# Interface swaps in a nanobody designed against a DUF4258 protein

The target was a bacterial DUF4258 domain-containing protein.

Target sequence: MIRYDPHAFFQINRREILTSLVEETIANPDKIETKGNKCSFLKCYPERRKMLRVVTREDDHEYVITAYFDRRKPCG

Starting nanobody sequence: QVQLVESGGGLVQAGGSLRLSCAASRRISDNFAVAWFRQAPGKEREFVAKIILITDSATYGDSVKGRFTISRDKGKNTVYLQMDSLKPEDTAVYYCAANNLTSEYRPGDEYDYWGQGTQVTVSS

The two are predicted to dock like this:
């Protein structure tokens, strides 16, 4: 069951990112990055022309730290 | 380099079951996705199923959802495709493929490693 850091939940709602997209990105990523105690799941959403980045704890991929469409990761 | 070898194909009657295996030449890290594709003569390659090893999350093509199950053997380097309720239209060569998710993203169904395929034939 995916859980959200309070900061993450606030930012996701403010950015109008559906939690269904966050869940989809963790479940079926196009790219992953692991650094230190964090893991990033990335998925391309062509309608946004960018990858959605979902950052989780490395030791708990169901705990979301933040999520956003990453301007540095265009896709099409 | 990872080499993939499919096995478990064969001839089966409609309504029957088969289990395909995809064995890797060395242990596949959890940073990989492993997928099954199939191709019938004269048709384009079709996505069948994918497993994301870091989460064990599975995704299926619409034509096989509810009938096929992808899984992996923890601690081993083998991925399985359980195929139930087989139909003649499932007849194809089935290919195992793997992609390293830490690599640079490329659109489409581009996978880095492919097996040579195993034939599945479903008779009516």
């Amino acid at each position: 069951m995916i859980r959200y850091d309070p900061h993450a939940f606030f930012q996701i709602n403010r950015r109008e990112i559906l939690t269904s997209l966050v869940e989809e990105t963790i479940a079926n990523p196009d790219k992953i990055e692991t650094k230190g105690n964090k893991c990033s799941f990335l998925k391309c959403y062509p309608e946004r022309r960018k990858m959605l980045r979902v950052v989780t704890r490395e030791d708990d991929h169901e705990y979301v730290i933040t999520a956003y469409f990453d301007r540095r990761k265009p896709c099409g | 380099q990872v080499q993939l070898v499919e096995s478990g194909g064969g001839l089966v009657q409609a309504g029957g079951s088969l289990r395909l295996s995809c064995a890797a030449s060395r242990r596949i890290s959890d940073n990989f996705a492993v997928a099954w594709f199939r191709q019938a003569p004269g048709k384009e390659r079709e996505f069948v199923a994918k497993i994301i090893l870091i989460t064990d999350s599975a995704t299926y093509g619409d034509s096989v959802k509810g009938r096929f199950t992808i899984s992996r053997d923890k601690g081993k380097n083998t991925v399985y495709l359980q195929m139930d309720s087989l139909k003649p239209e499932d007849t194809a060569v089935y290919y195992c493929a793997a992609n390293n998710l830490t690599s640079e993203y490329r659109p489409g169904d581009e996978y880095d490693y492919w097996g040579q395929g195993t034939q599945v034939t479903v008779s009516s």

All structures and binding outcomes described here were predicted computationally, not measured.

## CDR1, CDR3 and the target strand around Ile32

Trial 1 gave the binder glutamate in place of Asn31 and methionine in place of Leu101. Against the starting baseline, the variant was predicted to bind more weakly. In CDR1, Glu31 lost the asparagine's contact with target Ile32. In CDR3, Met101 kept the backbone hydrogen bond to Ile32 but shifted its packing from target Lys31 to Pro29 and Asp30, while binder Thr102 and Ser103 lost their backbone hydrogen bonds to Lys31. Neither swap was kept.

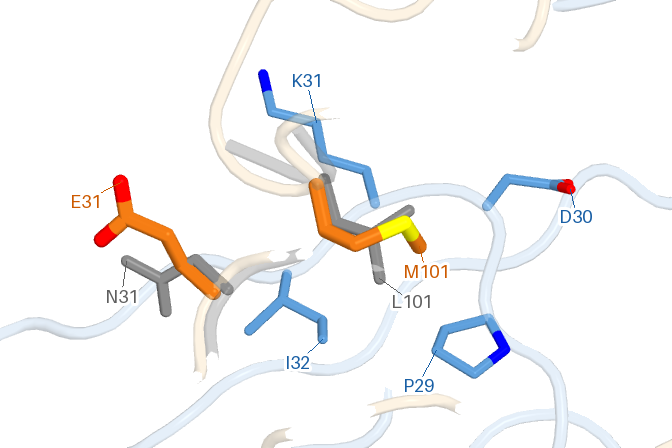
Methionine in place of Leu101 and glutamate in place of Asn31 (old side chains gray, new orange), with target Pro29 to Ile32 in blue. Here and below, any dashes link polar atoms that lie close in one sampled model; the description keeps to bonds found in a majority of the models.

Trial 2 put serine in place of Thr59 in CDR2 and aspartate in place of Leu101. The pair was expected to weaken binding greatly and was dropped. The variant could not be placed reliably on the target. Plausibly, a carboxylate was ill suited to leucine's site, beside hydrophobic Ile32 and acidic Asp30 of the target.

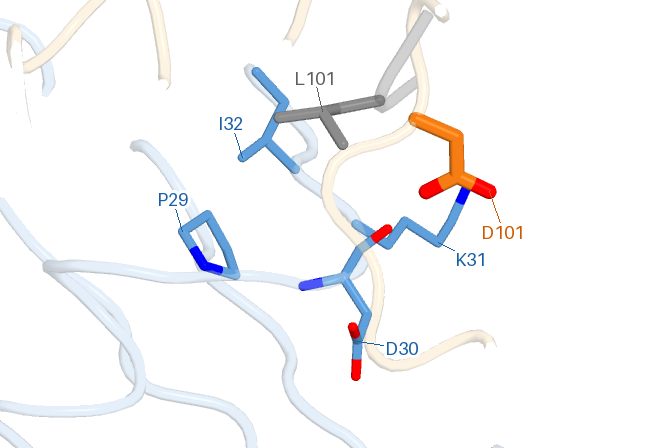
Aspartate in place of Leu101, overlaid on the baseline pose, with target Pro29 to Ile32.

Trial 3 introduced glycine in place of Asn31 and isoleucine in place of Asn99 in CDR3. Predicted binding improved, and this variant became the baseline. Neither new residue touched the target consistently, although binder Thr55 gained contact with target His61. The contacts left the gain largely unexplained.

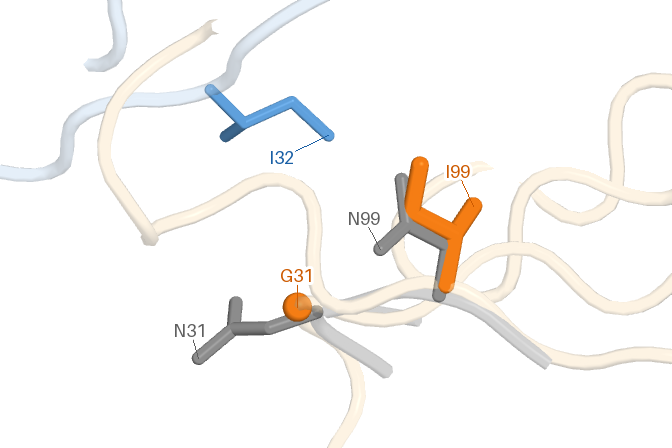
Glycine in place of Asn31 and isoleucine in place of Asn99, with target Ile32.

## CDR2 and CDR3 along target Ala27 to Ile32

Trial 4 put aspartate in place of Ser57 in CDR2 and arginine in place of Tyr105 in CDR3. The prediction was a large setback, and the baseline stood. Asp57 still lay against target Ala27 but lacked serine's hydrogen bond to its backbone. Arg105 gave up the tyrosine's packing against target Asp30, Cys44, Met51 and Cys75, a largely nonpolar patch that probably suited an aromatic ring. Binder Glu104 gained a salt bridge to target Lys31, and binder Pro107 reached Asp30 and Cys44, but the loop's backbone bonds to Lys31 disappeared.

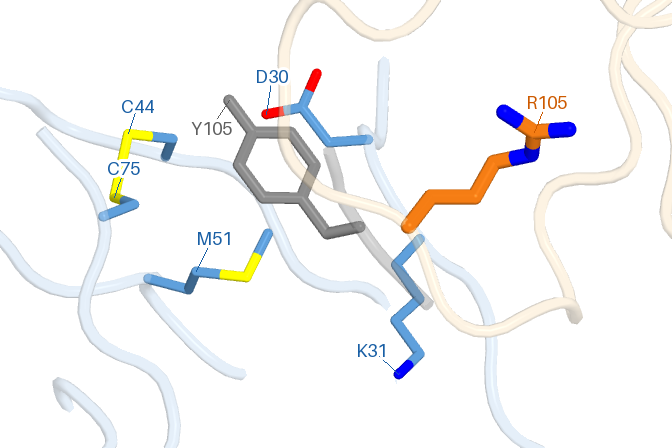
Arginine in place of Tyr105, with target Asp30, Lys31, Cys44, Met51 and Cys75.

Trial 5 combined proline in place of Leu101 with leucine in place of Thr102. These swaps made modelled binding much weaker and were discarded. No dependable complex emerged. The original residues had bonded through their backbones to target Ile32 and Lys31, an arrangement that proline, rigid and lacking an amide hydrogen, may have disrupted.

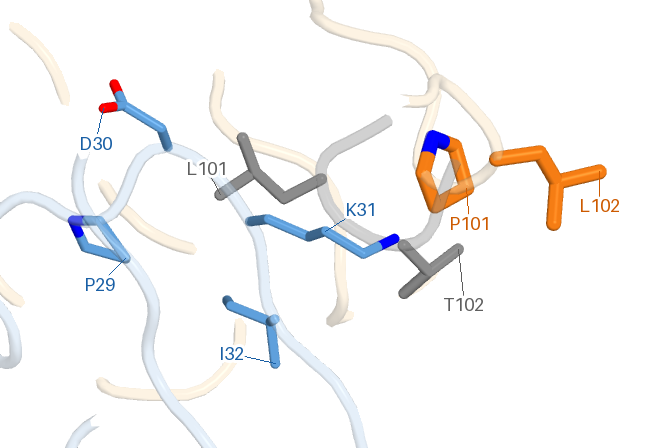
Proline in place of Leu101 and leucine in place of Thr102, overlaid on the baseline pose, with target Pro29 to Ile32.

Trial 6 used alanine in place of Leu101 and glycine in place of Asp109. Relative to the baseline, which was retained, computed binding was far weaker. The binding geometry was uncertain. Alanine may have been too short to cover target Ile32, while glycine could have loosened CDR3, even though Asp109 had made no lasting target contact.

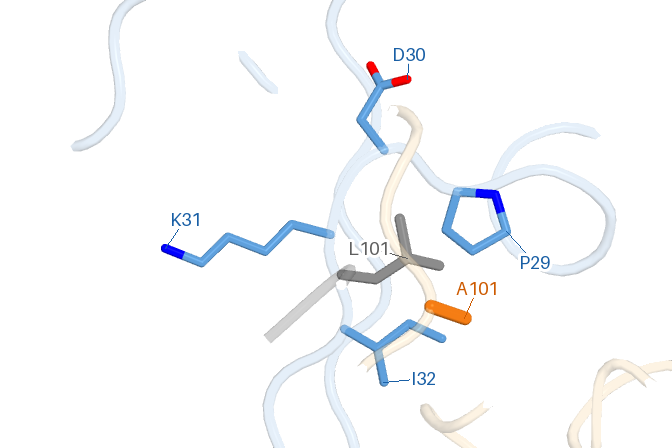
Alanine in place of Leu101, with target Pro29 to Ile32.

Trial 7 put isoleucine in place of Thr59 and threonine in place of Ser103. The pair was expected to strengthen binding, and both swaps entered the baseline. Thr59 had only grazed target Ala27 and Asn28, whereas the larger isoleucine rested against Asn28. Thr103 preserved the backbone bond to target Lys31. The added packing was a plausible cause, but neither swap was tested alone.

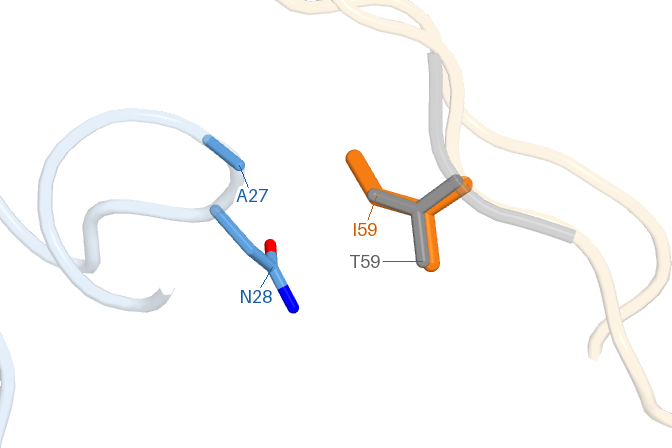
Isoleucine in place of Thr59, with target Ala27 and Asn28.

Trial 8 paired threonine in place of Ile59 with tyrosine in place of Leu101. Predicted binding fell sharply, leaving the baseline as it was. Position 59 again only brushed target Asn28. Tyr101 kept leucine's interactions with target Ile32 and spread onto Asp30 and Lys31, while binder Asp109 came close to Asp30. Lost packing and repulsion between these carboxylates may both have contributed.

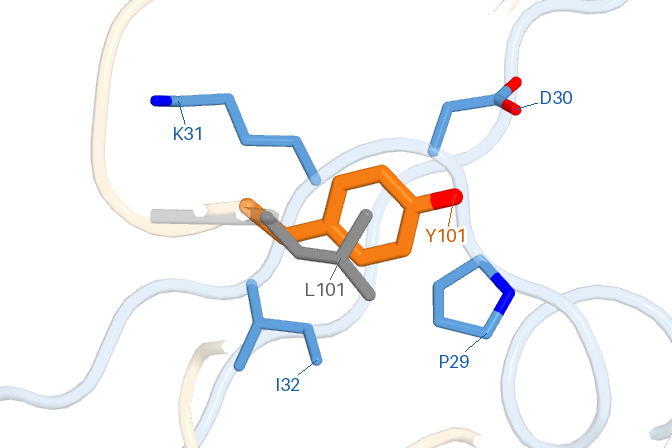
Tyrosine in place of Leu101, with target Pro29 to Ile32.

Trial 9 introduced tryptophan in place of Leu101 and aspartate in place of Thr103. The computed result was a major setback, and neither was adopted. Without a trustworthy structure, the fate of the bonds to target Ile32 and Lys31 was unknown. The bulky indole may have crowded that strand, or the new charge disturbed the loop.

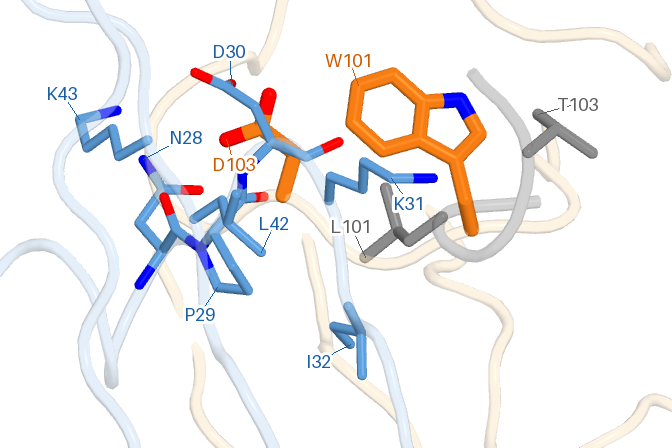
Tryptophan in place of Leu101 and aspartate in place of Thr103, overlaid on the baseline pose, with target Asn28 to Ile32, Leu42 and Lys43.

Trial 10 put leucine in place of Ser57 and lysine in place of Leu101. The swaps made predicted binding much weaker and were set aside. Leu57 touched target Ala27 but had no hydroxyl to bond with its backbone. Lys101 held on to target Ile32 and bonded to the Pro29 backbone, and binder Ile54 gained a backbone bond to target His61. These additions apparently could not offset the loss of hydrogen bonding to Ala27 and, from binder Thr102 and Thr103, to target Lys31.

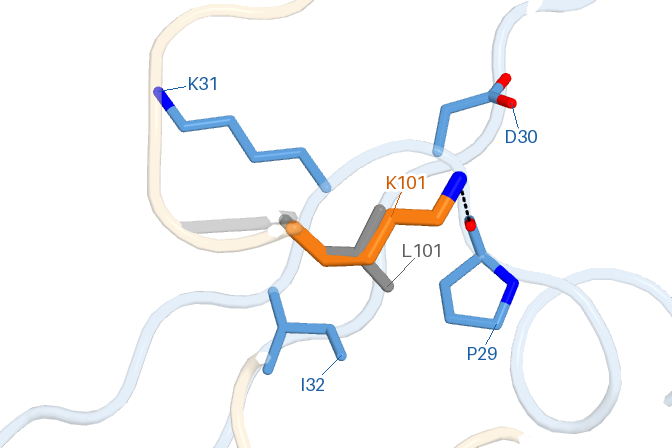
Lysine in place of Leu101, with target Pro29 to Ile32.

## The target's Phe41 patch and neighbouring strand

Trial 11 combined leucine in place of Ile28 in CDR1 with valine in place of Thr55 in CDR2. The variant was predicted to bind more tightly than the baseline and replaced it. Binder position 28 made no stable contact before or after. Val55 stayed against target Phe41 but lost threonine's contact with His61. Exchanging a hydroxyl for a methyl group may have suited the aromatic surface, although the swaps were not separated.

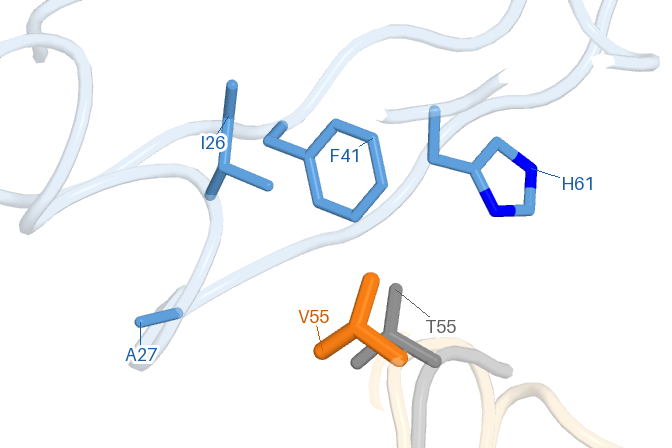
Valine in place of Thr55, with target Ile26, Ala27, Phe41 and His61.

Trial 12 used arginine in place of Ser57 and glutamine in place of Thr102. The pair was expected to weaken binding and was not kept. Gln102 retained the backbone bond to target Lys31 and added contact with Ile32. The long Arg57, however, lost the hydrogen bond and most of the contact with target Ala27, which seemed the likelier cost.

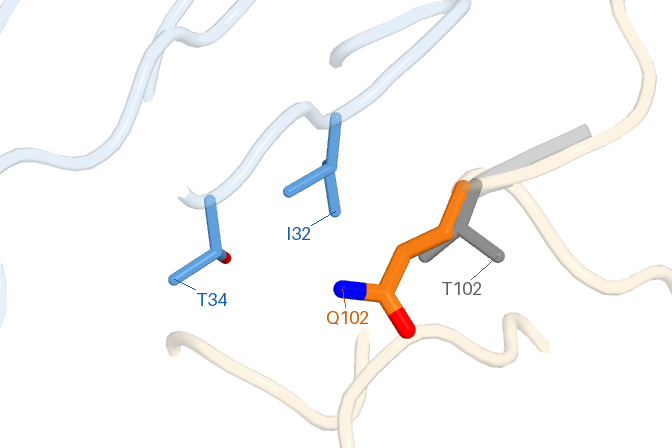
Glutamine in place of Thr102, with target Ile32 and Thr34.

Trial 13 put tryptophan in place of Gly31 and isoleucine in place of Leu101. Modelled binding was greatly reduced, so the baseline remained. No convincing binding mode was found. Glycine had just skimmed target Ile32, and an indole might not have fitted there. Alternatively, isoleucine's branching near the backbone may have hindered pairing with Ile32.

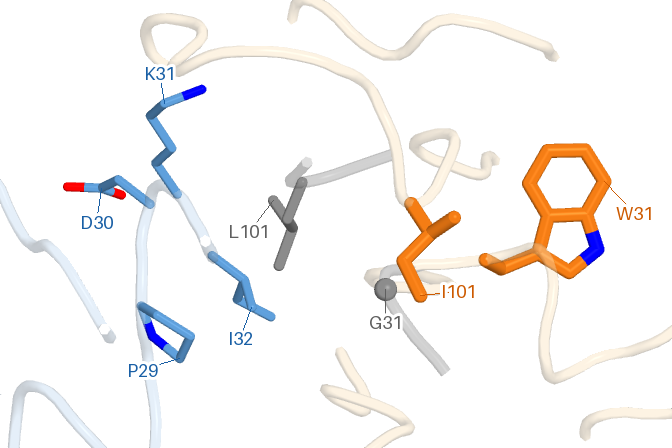
Isoleucine in place of Leu101 and tryptophan in place of Gly31, overlaid on the baseline pose, with target Pro29 to Ile32.

Trial 14 introduced lysine in place of Thr102 and glutamine in place of Thr103. The prediction was an essentially neutral change, and the baseline was kept. Lys102 traded the backbone bond to target Lys31 for packing against Ile32, while Gln103 preserved its own bond to Lys31. Reliance on backbone contacts may explain why these positions accepted longer side chains.

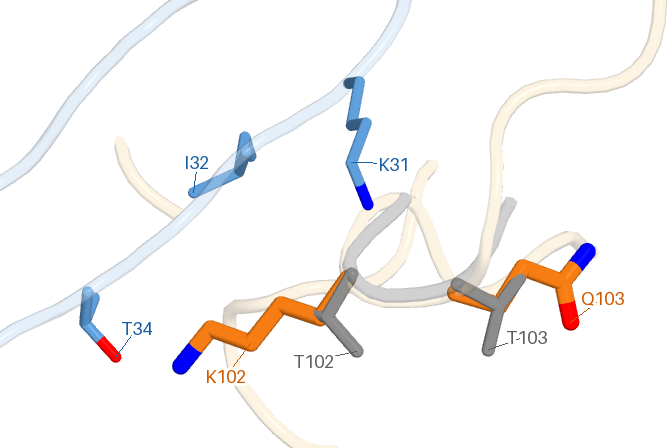
Lysine in place of Thr102 and glutamine in place of Thr103, with target Lys31, Ile32 and Thr34.

Trial 15 paired leucine in place of Ile54 with phenylalanine in place of Val55. These CDR2 swaps made computed binding far weaker and were rejected. Leu54 still met target Phe41 and His61 but lost Ile32, while Phe55 extended beyond Phe41 to target Ile26 and His61. Binder Ser57 lost its packing against target Ala27, and the CDR3 backbone bonds to Lys31 vanished, suggesting that the added bulk displaced the loops.

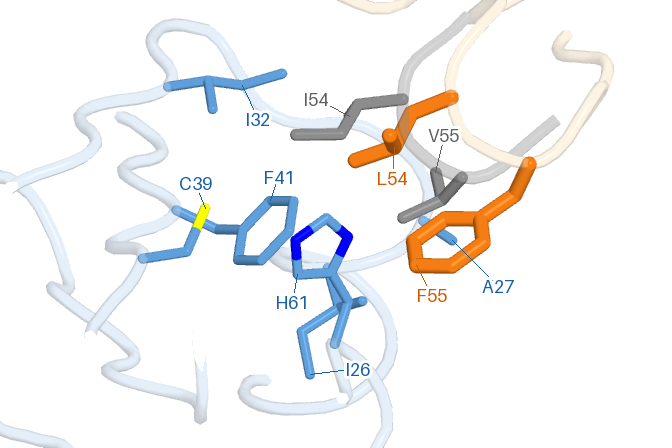
Leucine in place of Ile54 and phenylalanine in place of Val55, with target Ile26, Ala27, Ile32, Cys39, Phe41 and His61.

Trial 16 put threonine in place of Val55 and leucine in place of Tyr105. Compared with the baseline, the variant was predicted to bind more weakly and was dropped. Thr55 still contacted target Phe41. Leu105 kept target Asp30 and Met51 but exchanged Cys44 for Lys31, and binder Thr102 and Thr103 lost their backbone bonds. Leucine probably replaced the flat ring only in part.

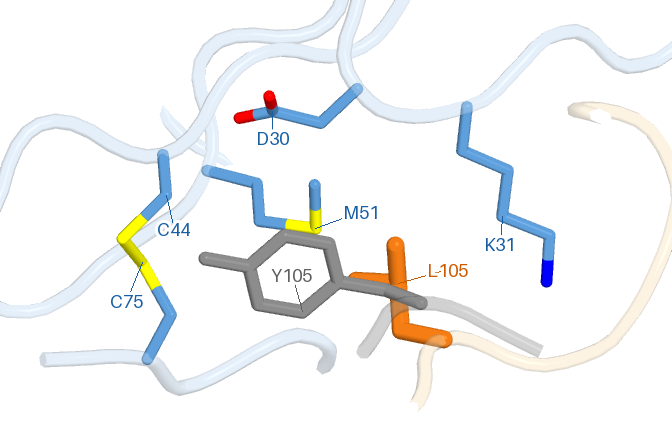
Leucine in place of Tyr105, with target Asp30, Lys31, Cys44, Met51 and Cys75.

## The whole interface

The best design arose in trial 11 and was predicted to bind far better than the start. It carried Leu28, Gly31, Val55, Ile59, Ile99 and Thr103.

Final sequence: QVQLVESGGGLVQAGGSLRLSCAASRRLSDGFAVAWFRQAPGKEREFVAKIILIVDSAIYGDSVKGRFTISRDKGKNTVYLQMDSLKPEDTAVYYCAAINLTTEYRPGDEYDYWGQGTQVTVSS

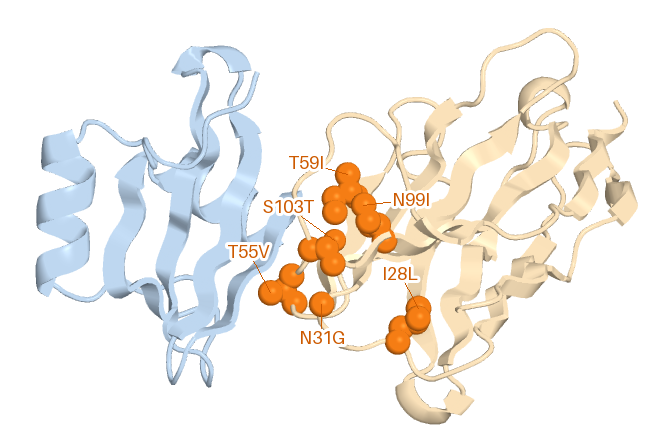
The final complex, with the target pale blue, the binder pale orange and side chains differing from the start as orange spheres.

In CDR3, the predictions favored leucine at 101, packed against and backbone-bonded to target Ile32, and an aromatic tyrosine at 105 over target Asp30, Cys44 and Met51. Binder positions 102 and 103 bonded to target Lys31 through the backbone and tolerated some other polar side chains.

In CDR2, they favored a small hydroxyl-bearing serine at 57 for the target's Ala27 backbone, with branched hydrophobic residues nearby: Ile54 and Val55 against target Phe41, and Ile59 against target Asn28. Binder Lys50 and Ile52 contacted target Asn28 and Pro29, respectively, but were never varied.

The predictions argued against replacing binder Leu101, Ser57 or Tyr105, and against large aromatics at binder positions 31 and 55. New contacts generally did not compensate when existing hydrogen bonds were lost. Because every trial combined two swaps, these individual preferences remain inferences.